# A nanobody against a Natrinema DUF7344 protein

A tryptophan on a helix is the landmark of this site on a DUF7344 domain-containing protein from Natrinema. The binder was a nanobody, and both chains are numbered sequentially, without an antibody numbering scheme. All structures and binding outcomes here were computational predictions, and none was measured.

Target sequence: MAQTRQATLETDTVFTILSNTTHRSLLWYLSAVERATVRELAGHLAPSNDDGSDSRLESHQSALVALTHDHLPRLAAYGVVDYDRSADDVTIGPNFDEVKPFLTQFEDVEIDSVE

Starting nanobody: QVQLVESGGGLVQAGGSLRLSCGASGTTSIFLAMGWYRQASGKQRELVASILDDGRTNYADSVKGRFTISRDNAKNTVYLQMNSLKPEDTAVYYCKAQDEPGGIYGEYWGQGTQVTVSS

Predicted complex (target, then binder):
Amino acid sequence: MAQTRQATLETDTVFTILSNTTHRSLLWYLSAVERATVRELAGHLAPSNDDGSDSRLESHQSALVALTHDHLPRLAAYGVVDYDRSADDVTIGPNFDEVKPFLTQFEDVEIDSVE
Amino acid sequence: QVQLVESGGGLVQAGGSLRLSCGASGTTSIFLAMGWYRQASGKQRELVASILDDGRTNYADSVKGRFTISRDNAKNTVYLQMNSLKPEDTAVYYCKAQDEPGGIYGEYWGQGTQVTVSS
């Protein structure tokens, strides 16, 4: 007798992943495109808005560093994304579907829990 | 309230073409992404094509070179030009739109339009 699906991620782990606003933005973007380069993801996190601010360029460079050093390796370790460092390529991973349903509800929970 | 309405489906012979349209009403904001999914009878819904607010596009391998997605941000409308149609393309086609992240994570779907490709 086999069960249909076994969750790979604990609920606490999903909330830990989704408590990070950078993770929520990345995963939402990836749900639309399923594949992106790190440069594209960094551009999404630190968008340029035509004002030409130097702080936006620094934010983009900071986003690139944080993505490659922290966020993408961490999400890849959970199987939520597949991160190919040599190709600068990020795709949705095998555990992505375990996280996405909570993402669409997470904003209400986090807002309600603000202290 | 956001509503998505698809049009342009129908019956076409293999090798033929159809153009799907999907208009969004109930918002003036530009969506992060609009796209098309399809669901054949007895199968799961799958991504066909998506297009971001910056114009970047994404296609399923099975439709690359045959389908072209485009959007008109002023009309909040997404289009799918489907050429060289095959019987395997027969499905209900659904329009999807996604809000920008950072507020709510709104995801909206149309009711679907049937595309039938006869051999």

That tryptophan, target Trp28, faced the nanobody's CDR3 loop. Every swap below was in the nanobody, and each mutant was built on, and compared with, the best design so far.

## CDR3 and the Trp28 helix

The first mutant was p.Gln98Trp + p.Pro101Ile. Gln98 had hydrogen-bonded to target Ser31 and the Trp28 backbone while resting on Trp28 and Ala32, and Pro101 had lain against target Ser25 and Trp28. The pair was predicted to diminish binding and was dropped. No reliable complex emerged, and either lost hydrogen bonds or a looser loop could have been responsible.

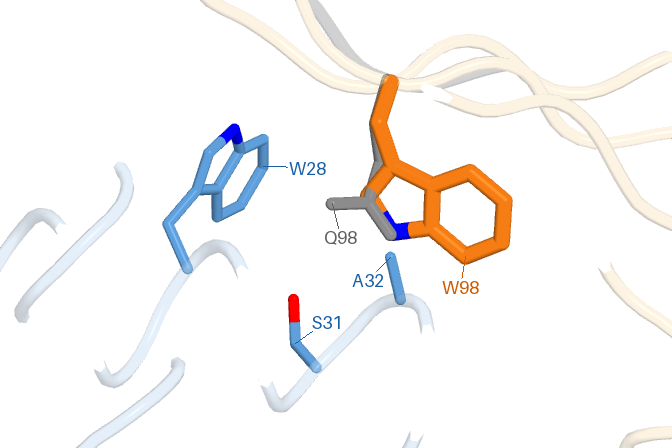
The p.Gln98Trp swap, overlaid on the earlier pose near Trp28, Ser31 and Ala32, with the old side chain gray, the new one orange and target residues blue. In every panel, a dashed line is a polar contact in that particular model; a bond that most other predictions lack is treated as absent in the text.

Next, p.Gly106Arg replaced a glycine that only grazed target Trp28. It was expected to hurt and was set aside. The modelled placement was too uncertain to show why.

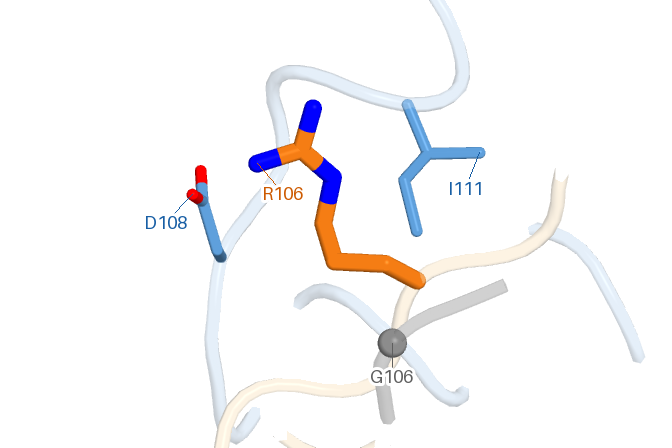
The p.Gly106Arg swap with target Asp108 and Ile111.

In p.Gly103Lys + p.Ile104Ser, the glycine had brushed target Glu107 and the isoleucine had no lasting contact. Together they were predicted to boost binding and were kept. Ser104 settled against target Glu107, which Lys103 hardly reached, while nanobody Asn58 lost its hydrogen bond to the target Val33 backbone. A more polar, more positive loop may have suited this acidic edge.

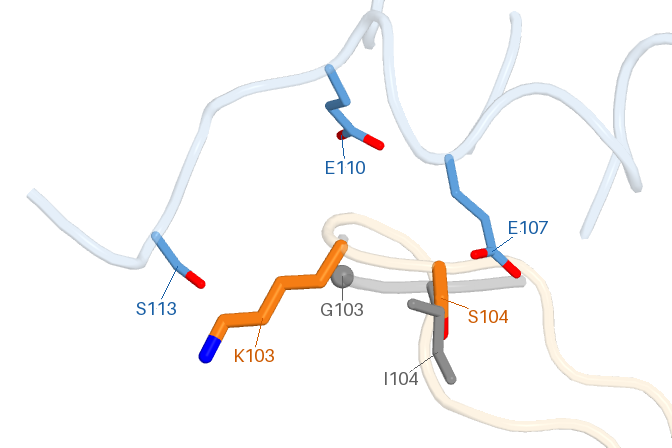
The p.Gly103Lys and p.Ile104Ser swaps with target Glu107, Glu110 and Ser113.

## CDR2 and the CDR3 anchors

The CDR2 swap p.Leu52Phe enlarged a side chain resting on target Tyr29 and Val33. Predicted binding was essentially unchanged, so leucine stayed. The ring also reached target Ala32, but nanobody Arg56 lost its packing and salt bridge with target Glu40, perhaps cancelling the gain.

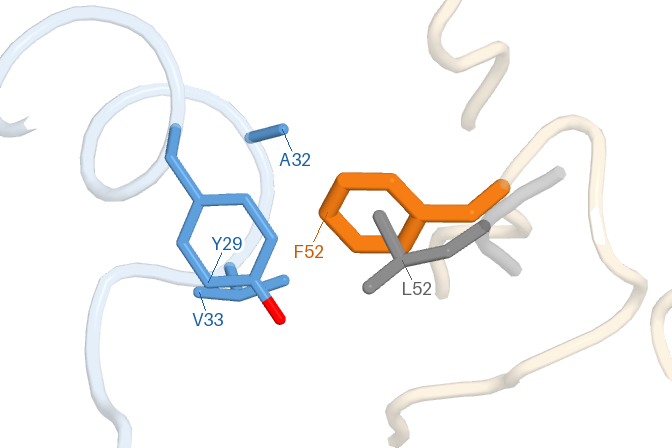
The p.Leu52Phe swap with target Tyr29, Ala32 and Val33.

Back in CDR3, p.Gln98Leu removed an amide that hydrogen-bonded to target Ser31 and the backbone of Trp28 and Ala32. This was predicted to diminish binding sharply and was rejected. No dependable pose was found. Leucine is similar in size to glutamine but has no polar group, so those hydrogen bonds probably mattered.

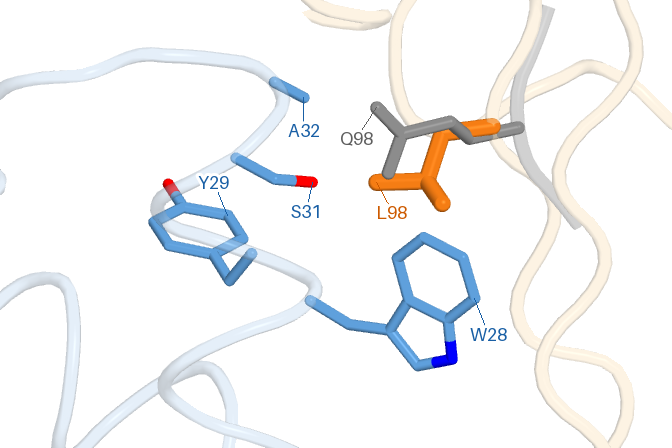
The p.Gln98Leu swap with target Trp28, Tyr29, Ser31 and Ala32.

With p.Tyr105Val, the nanobody gave up a ring that lay against target Arg24, Trp28 and Leu103 and hydrogen-bonded to Arg24. The swap was expected to hurt badly, and tyrosine stayed. The complex could not be modelled with confidence, plausibly because valine was too short to span those residues.

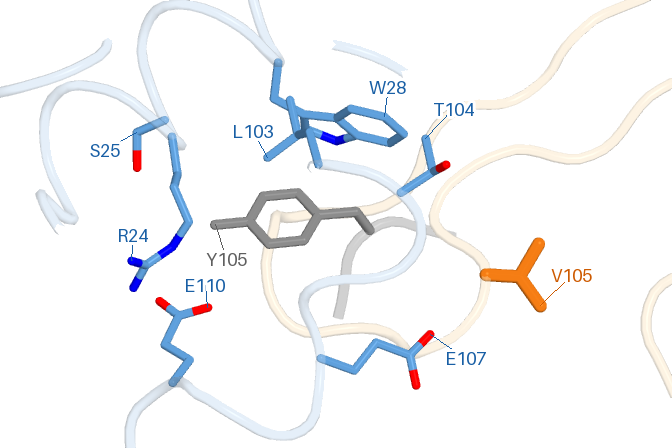
The p.Tyr105Val swap, overlaid on the earlier pose near target Arg24, Trp28 and Leu103.

Then p.Gly106Arg returned, now in the loop carrying Lys103 and Ser104, where the glycine still only skimmed target Trp28. This time it was predicted to boost binding and was kept. Arg106 formed a salt bridge with target Glu107. The earlier swaps may have positioned the loop for this pairing, a reminder that a substitution's effect can depend on its neighbours.

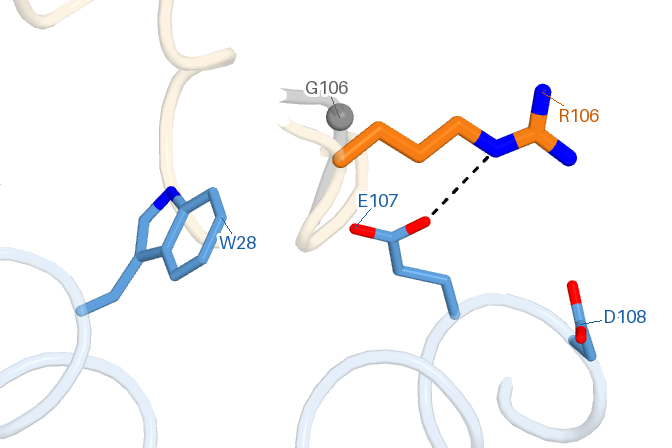
The p.Gly106Arg swap with target Trp28, Glu107 and Asp108.

The mutant p.Tyr105Pro + p.Arg106Gly removed that salt bridge along with the ring resting on target Arg24, Trp28, Leu103 and Phe106. It was predicted to diminish binding greatly and was discarded. No credible pose remained. Both losses could have contributed, as could proline's constraint on the backbone.

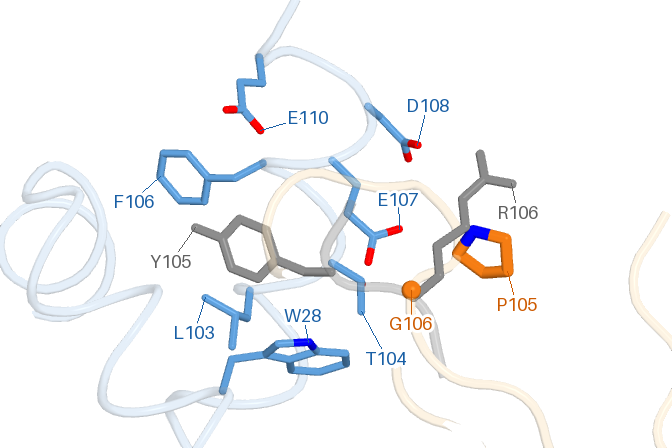
The p.Tyr105Pro and p.Arg106Gly swaps, overlaid on the earlier pose near target Trp28, Leu103, Phe106 and Glu107.

## CDR1 and the neighbouring loops

In p.Leu32Gly + p.Ser104Ala, the CDR1 leucine had leaned on target His44, and the serine by now just grazed target Trp28. The pair was expected to help and was carried forward. Gly32 lightly touched target Trp28, Ala104 met target Glu107, and nanobody Ala33 came to rest on Trp28. Trimming CDR1 may have allowed a closer approach, although other contacts were lost and neither swap was tested alone.

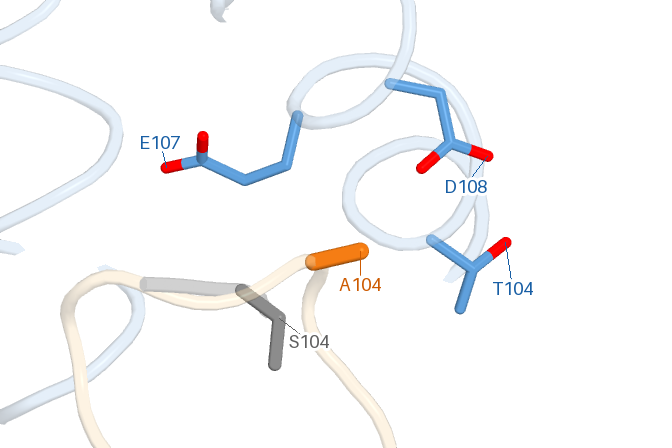
The p.Ser104Ala swap with target Thr104, Glu107 and Asp108.

Next door, p.Ala33Trp enlarged the alanine now sitting on target Trp28. It was predicted to diminish binding steeply, so alanine stayed. The new ring touched target Trp28, Ala32 and Val33, but the nanobody shifted. Its Tyr37 and Ser50 lost their hydrogen bonds to the target backbone at Ser31 and Ala32, and its Leu47 left target Glu34. Despite new bonds elsewhere, the bulk seemed to have pried apart a close fit.

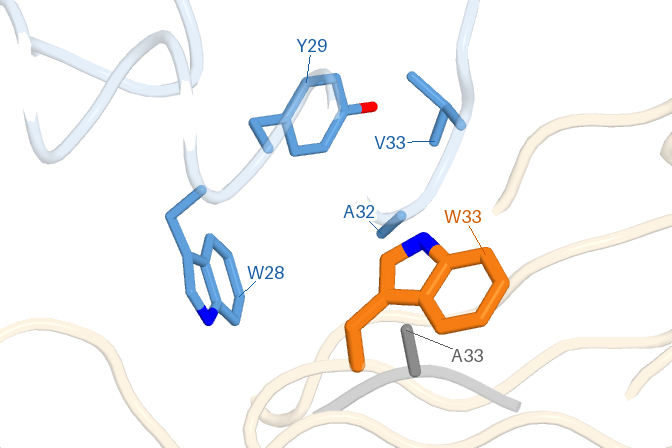
The p.Ala33Trp swap with target Trp28, Tyr29, Ala32 and Val33.

The mutant p.Gln98Thr + p.Tyr105Leu altered the glutamine bonded to the target backbone at Trp28 and Ala32, and the tyrosine then touching target Trp28, Ser31, Lys100, Leu103 and Thr104. It was expected to hurt severely and was dropped. Thr98 lay on Trp28 without those hydrogen bonds, probably being too short. Leu105 gained a backbone hydrogen bond to target Leu103 but lost touch with Trp28.

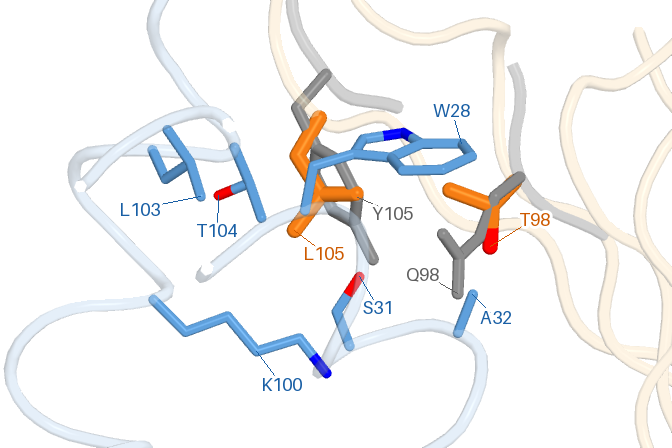
The p.Gln98Thr and p.Tyr105Leu swaps with target Trp28, Ala32, Lys100 and Leu103.

In p.Gly102Asp + p.Ala104Ser, the glycine had no steady partner and the alanine had rested on target Glu107. These swaps were predicted to boost binding and were kept. Neither new residue held a lasting contact, so any benefit was probably indirect. Nanobody Lys96 gained a hydrogen bond to target Ser31, Tyr105 moved from Ser31 back to target Arg24, and the nanobody's own Glu107 packed against target Lys100.

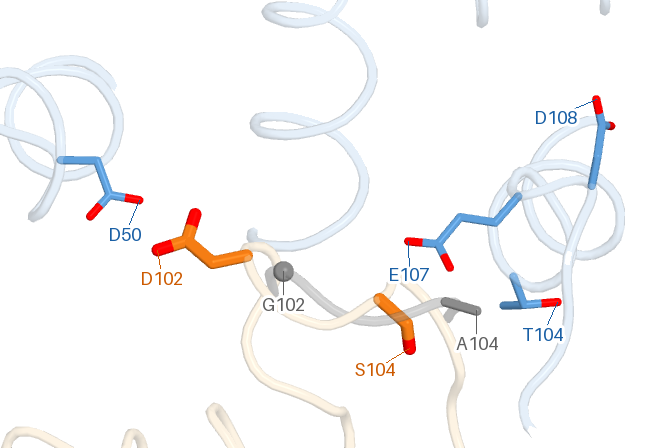
The p.Gly102Asp and p.Ala104Ser swaps with target Asp50, Thr104, Glu107 and Asp108.

The pair p.Gly32Asp + p.Asn58Ser changed a glycine skimming target Trp28 and an asparagine lying on target Val33. Expected to hurt considerably, it was rejected. Both new residues kept similar contacts, but nanobody Ala33 left target Trp28 and Lys96 lost a hydrogen bond to target Ser31. A charged side chain in CDR1 might have disturbed the fit, though the swaps could not be separated.

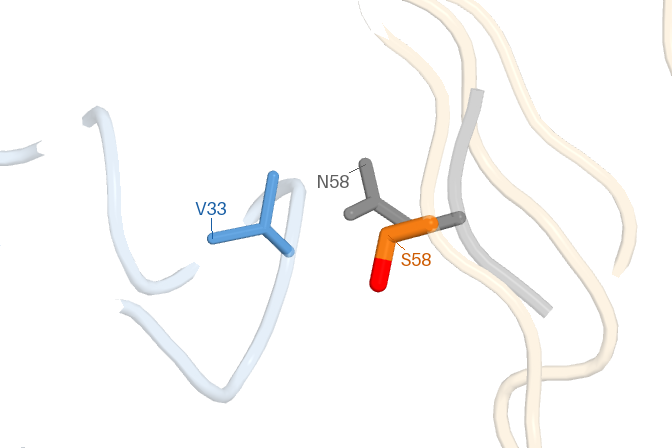
The p.Asn58Ser swap with target Val33.

## The helical face from Arg24 to Phe106

On its own, p.Tyr105Leu replaced the ring touching target Arg24, Trp28, Leu103 and Phe106. It was predicted to diminish binding and was not kept. Leucine held the other partners but missed Phe106, suggesting that a smaller hydrophobic group covered this patch incompletely.

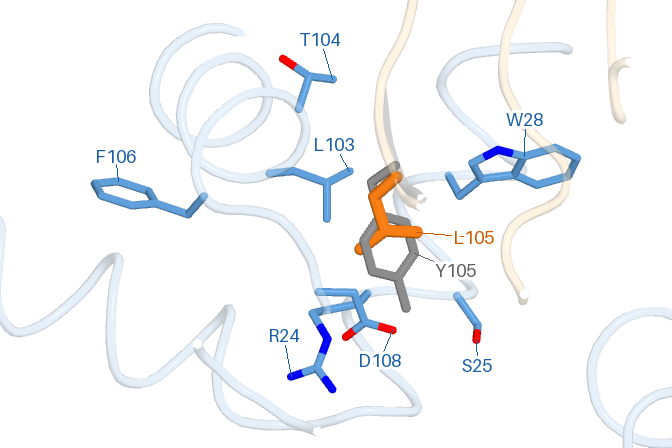
The p.Tyr105Leu swap with target Arg24, Trp28, Leu103 and Phe106.

In p.Ser50Phe + p.Pro101Val, the serine had hydrogen-bonded to the target Ala32 backbone and the proline had rested on target Trp28. The mutant was expected to hurt greatly and was discarded. It gave no trustworthy pose. A ring replacing the small hydroxyl could have crowded the helix, and losing proline could have loosened CDR3.

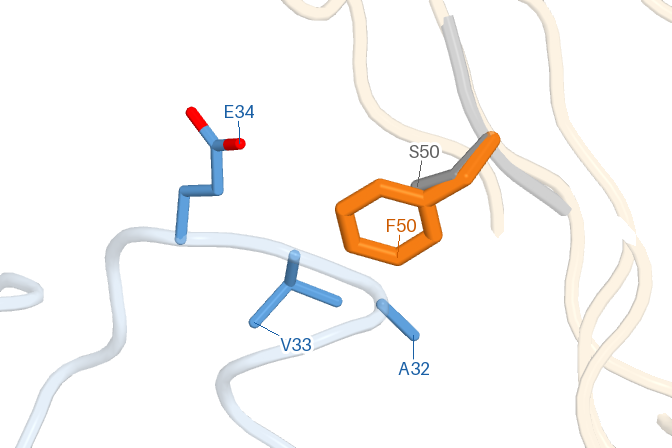
The p.Ser50Phe swap, overlaid on the earlier pose near target Ala32, Val33 and Glu34.

The mutant p.Arg56Leu + p.Lys96Ser removed an arginine hydrogen-bonded to target Tyr29 and a lysine bonded to the side chain and backbone of target Ser31, close to the like charge of target Lys100. It was predicted to diminish binding markedly and was dropped. No convincing complex formed, so any relief of repulsion apparently failed to repay the lost hydrogen bonds.

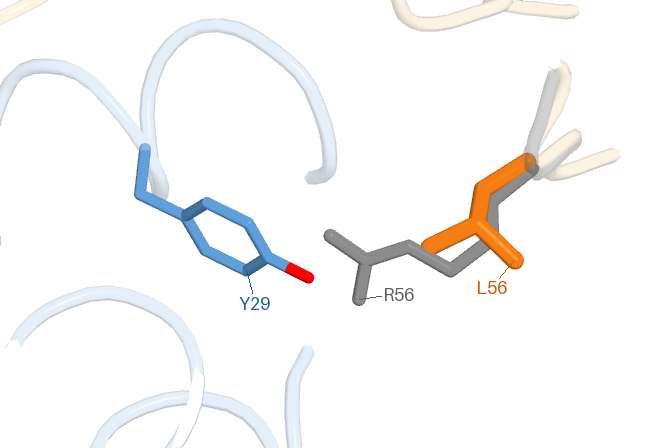
The p.Arg56Leu swap, overlaid on the earlier pose near target Tyr29.

With p.Arg56Leu + p.Tyr105Asp, the same arginine was changed along with the ring spanning target Arg24, Trp28, Leu103 and Phe106. This combination was expected to hurt badly and was rejected. Leu56 scarcely reached target Tyr29, Asp105 kept only Trp28 and Leu103, and nanobody Tyr37 and Lys96 each lost bonding to target Ser31. A short, charged side chain probably suited this largely hydrophobic patch poorly.

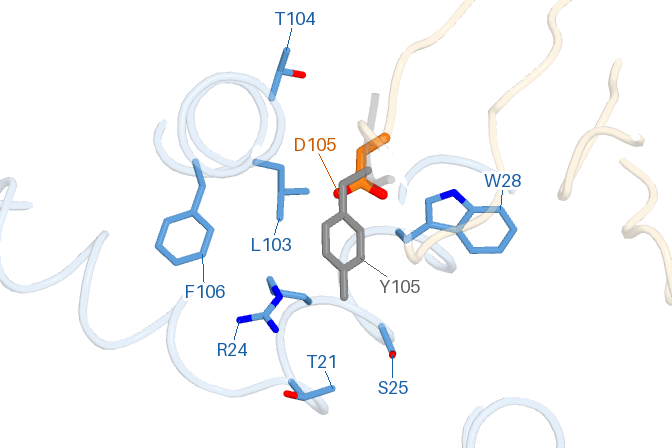
The p.Tyr105Asp swap with target Arg24, Trp28, Leu103 and Phe106.

In p.Ser104Leu + p.Tyr105Phe, a serine with no steady contact was enlarged and that same ring lost its hydroxyl. The pair was predicted to diminish binding and was not kept. Leu104 packed on target Glu107 and hydrogen-bonded to it through its own backbone. Phe105, however, traded target Arg24 and Phe106 for Ser31 and Lys100, and nanobody Glu107 lost its packing on target Lys100 and Thr104. Either swap may have caused this rearrangement.

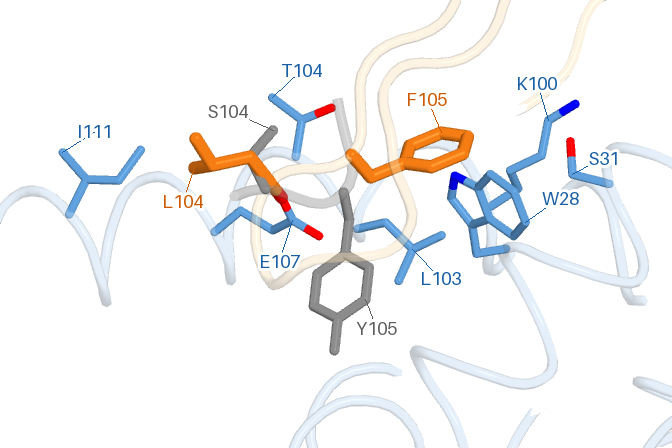
The p.Ser104Leu and p.Tyr105Phe swaps with target Trp28, Ser31, Lys100, Leu103 and Glu107.

## What this target wants from a binder

The best design overall carried p.Leu32Gly + p.Gly102Asp + p.Gly103Lys + p.Ile104Ser + p.Gly106Arg. Its interface was confidently modelled, and it was predicted to bind far better than the starting nanobody.

Final nanobody: QVQLVESGGGLVQAGGSLRLSCGASGTTSIFGAMGWYRQASGKQRELVASILDDGRTNYADSVKGRFTISRDNAKNTVYLQMNSLKPEDTAVYYCKAQDEPDKSYREYWGQGTQVTVSS

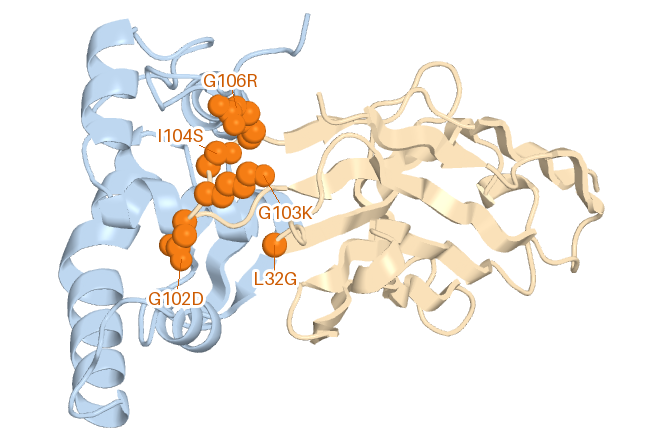
The whole final complex, with the target pale blue, the nanobody pale orange and side chains that differ from the start as orange spheres.

The predictions favored surrounding target Trp28 with nanobody Ala33, Gln98, Asp99, Pro101 and Tyr105. The clearest preferences were for a small side chain at 33, glutamine's hydrogen-bonding amide at 98, and tyrosine at 105, bridging to target Arg24, Leu103 and Phe106.

Around that core, the favored design used Tyr37, Ser50 and Lys96 to hydrogen-bond to the target backbone at Ser31 and Ala32. Leu52 and Arg56 met target Tyr29, Leu47 and Asn58 covered target Val33, and nanobody Glu107 formed a salt bridge with target Lys100. Evidence for these positions came mostly from paired swaps or contacts alone, though 52 also tolerated phenylalanine.

The predicted gains came with glycine at 32 and a polar CDR3 stretch beside the target's acidic edge. Arg106 was favored only after positions 103 and 104 had changed, and its salt bridge was not a steady feature of the final model. The predictions argued against adding bulk at 33, removing the amide at 98 or shrinking the ring at 105.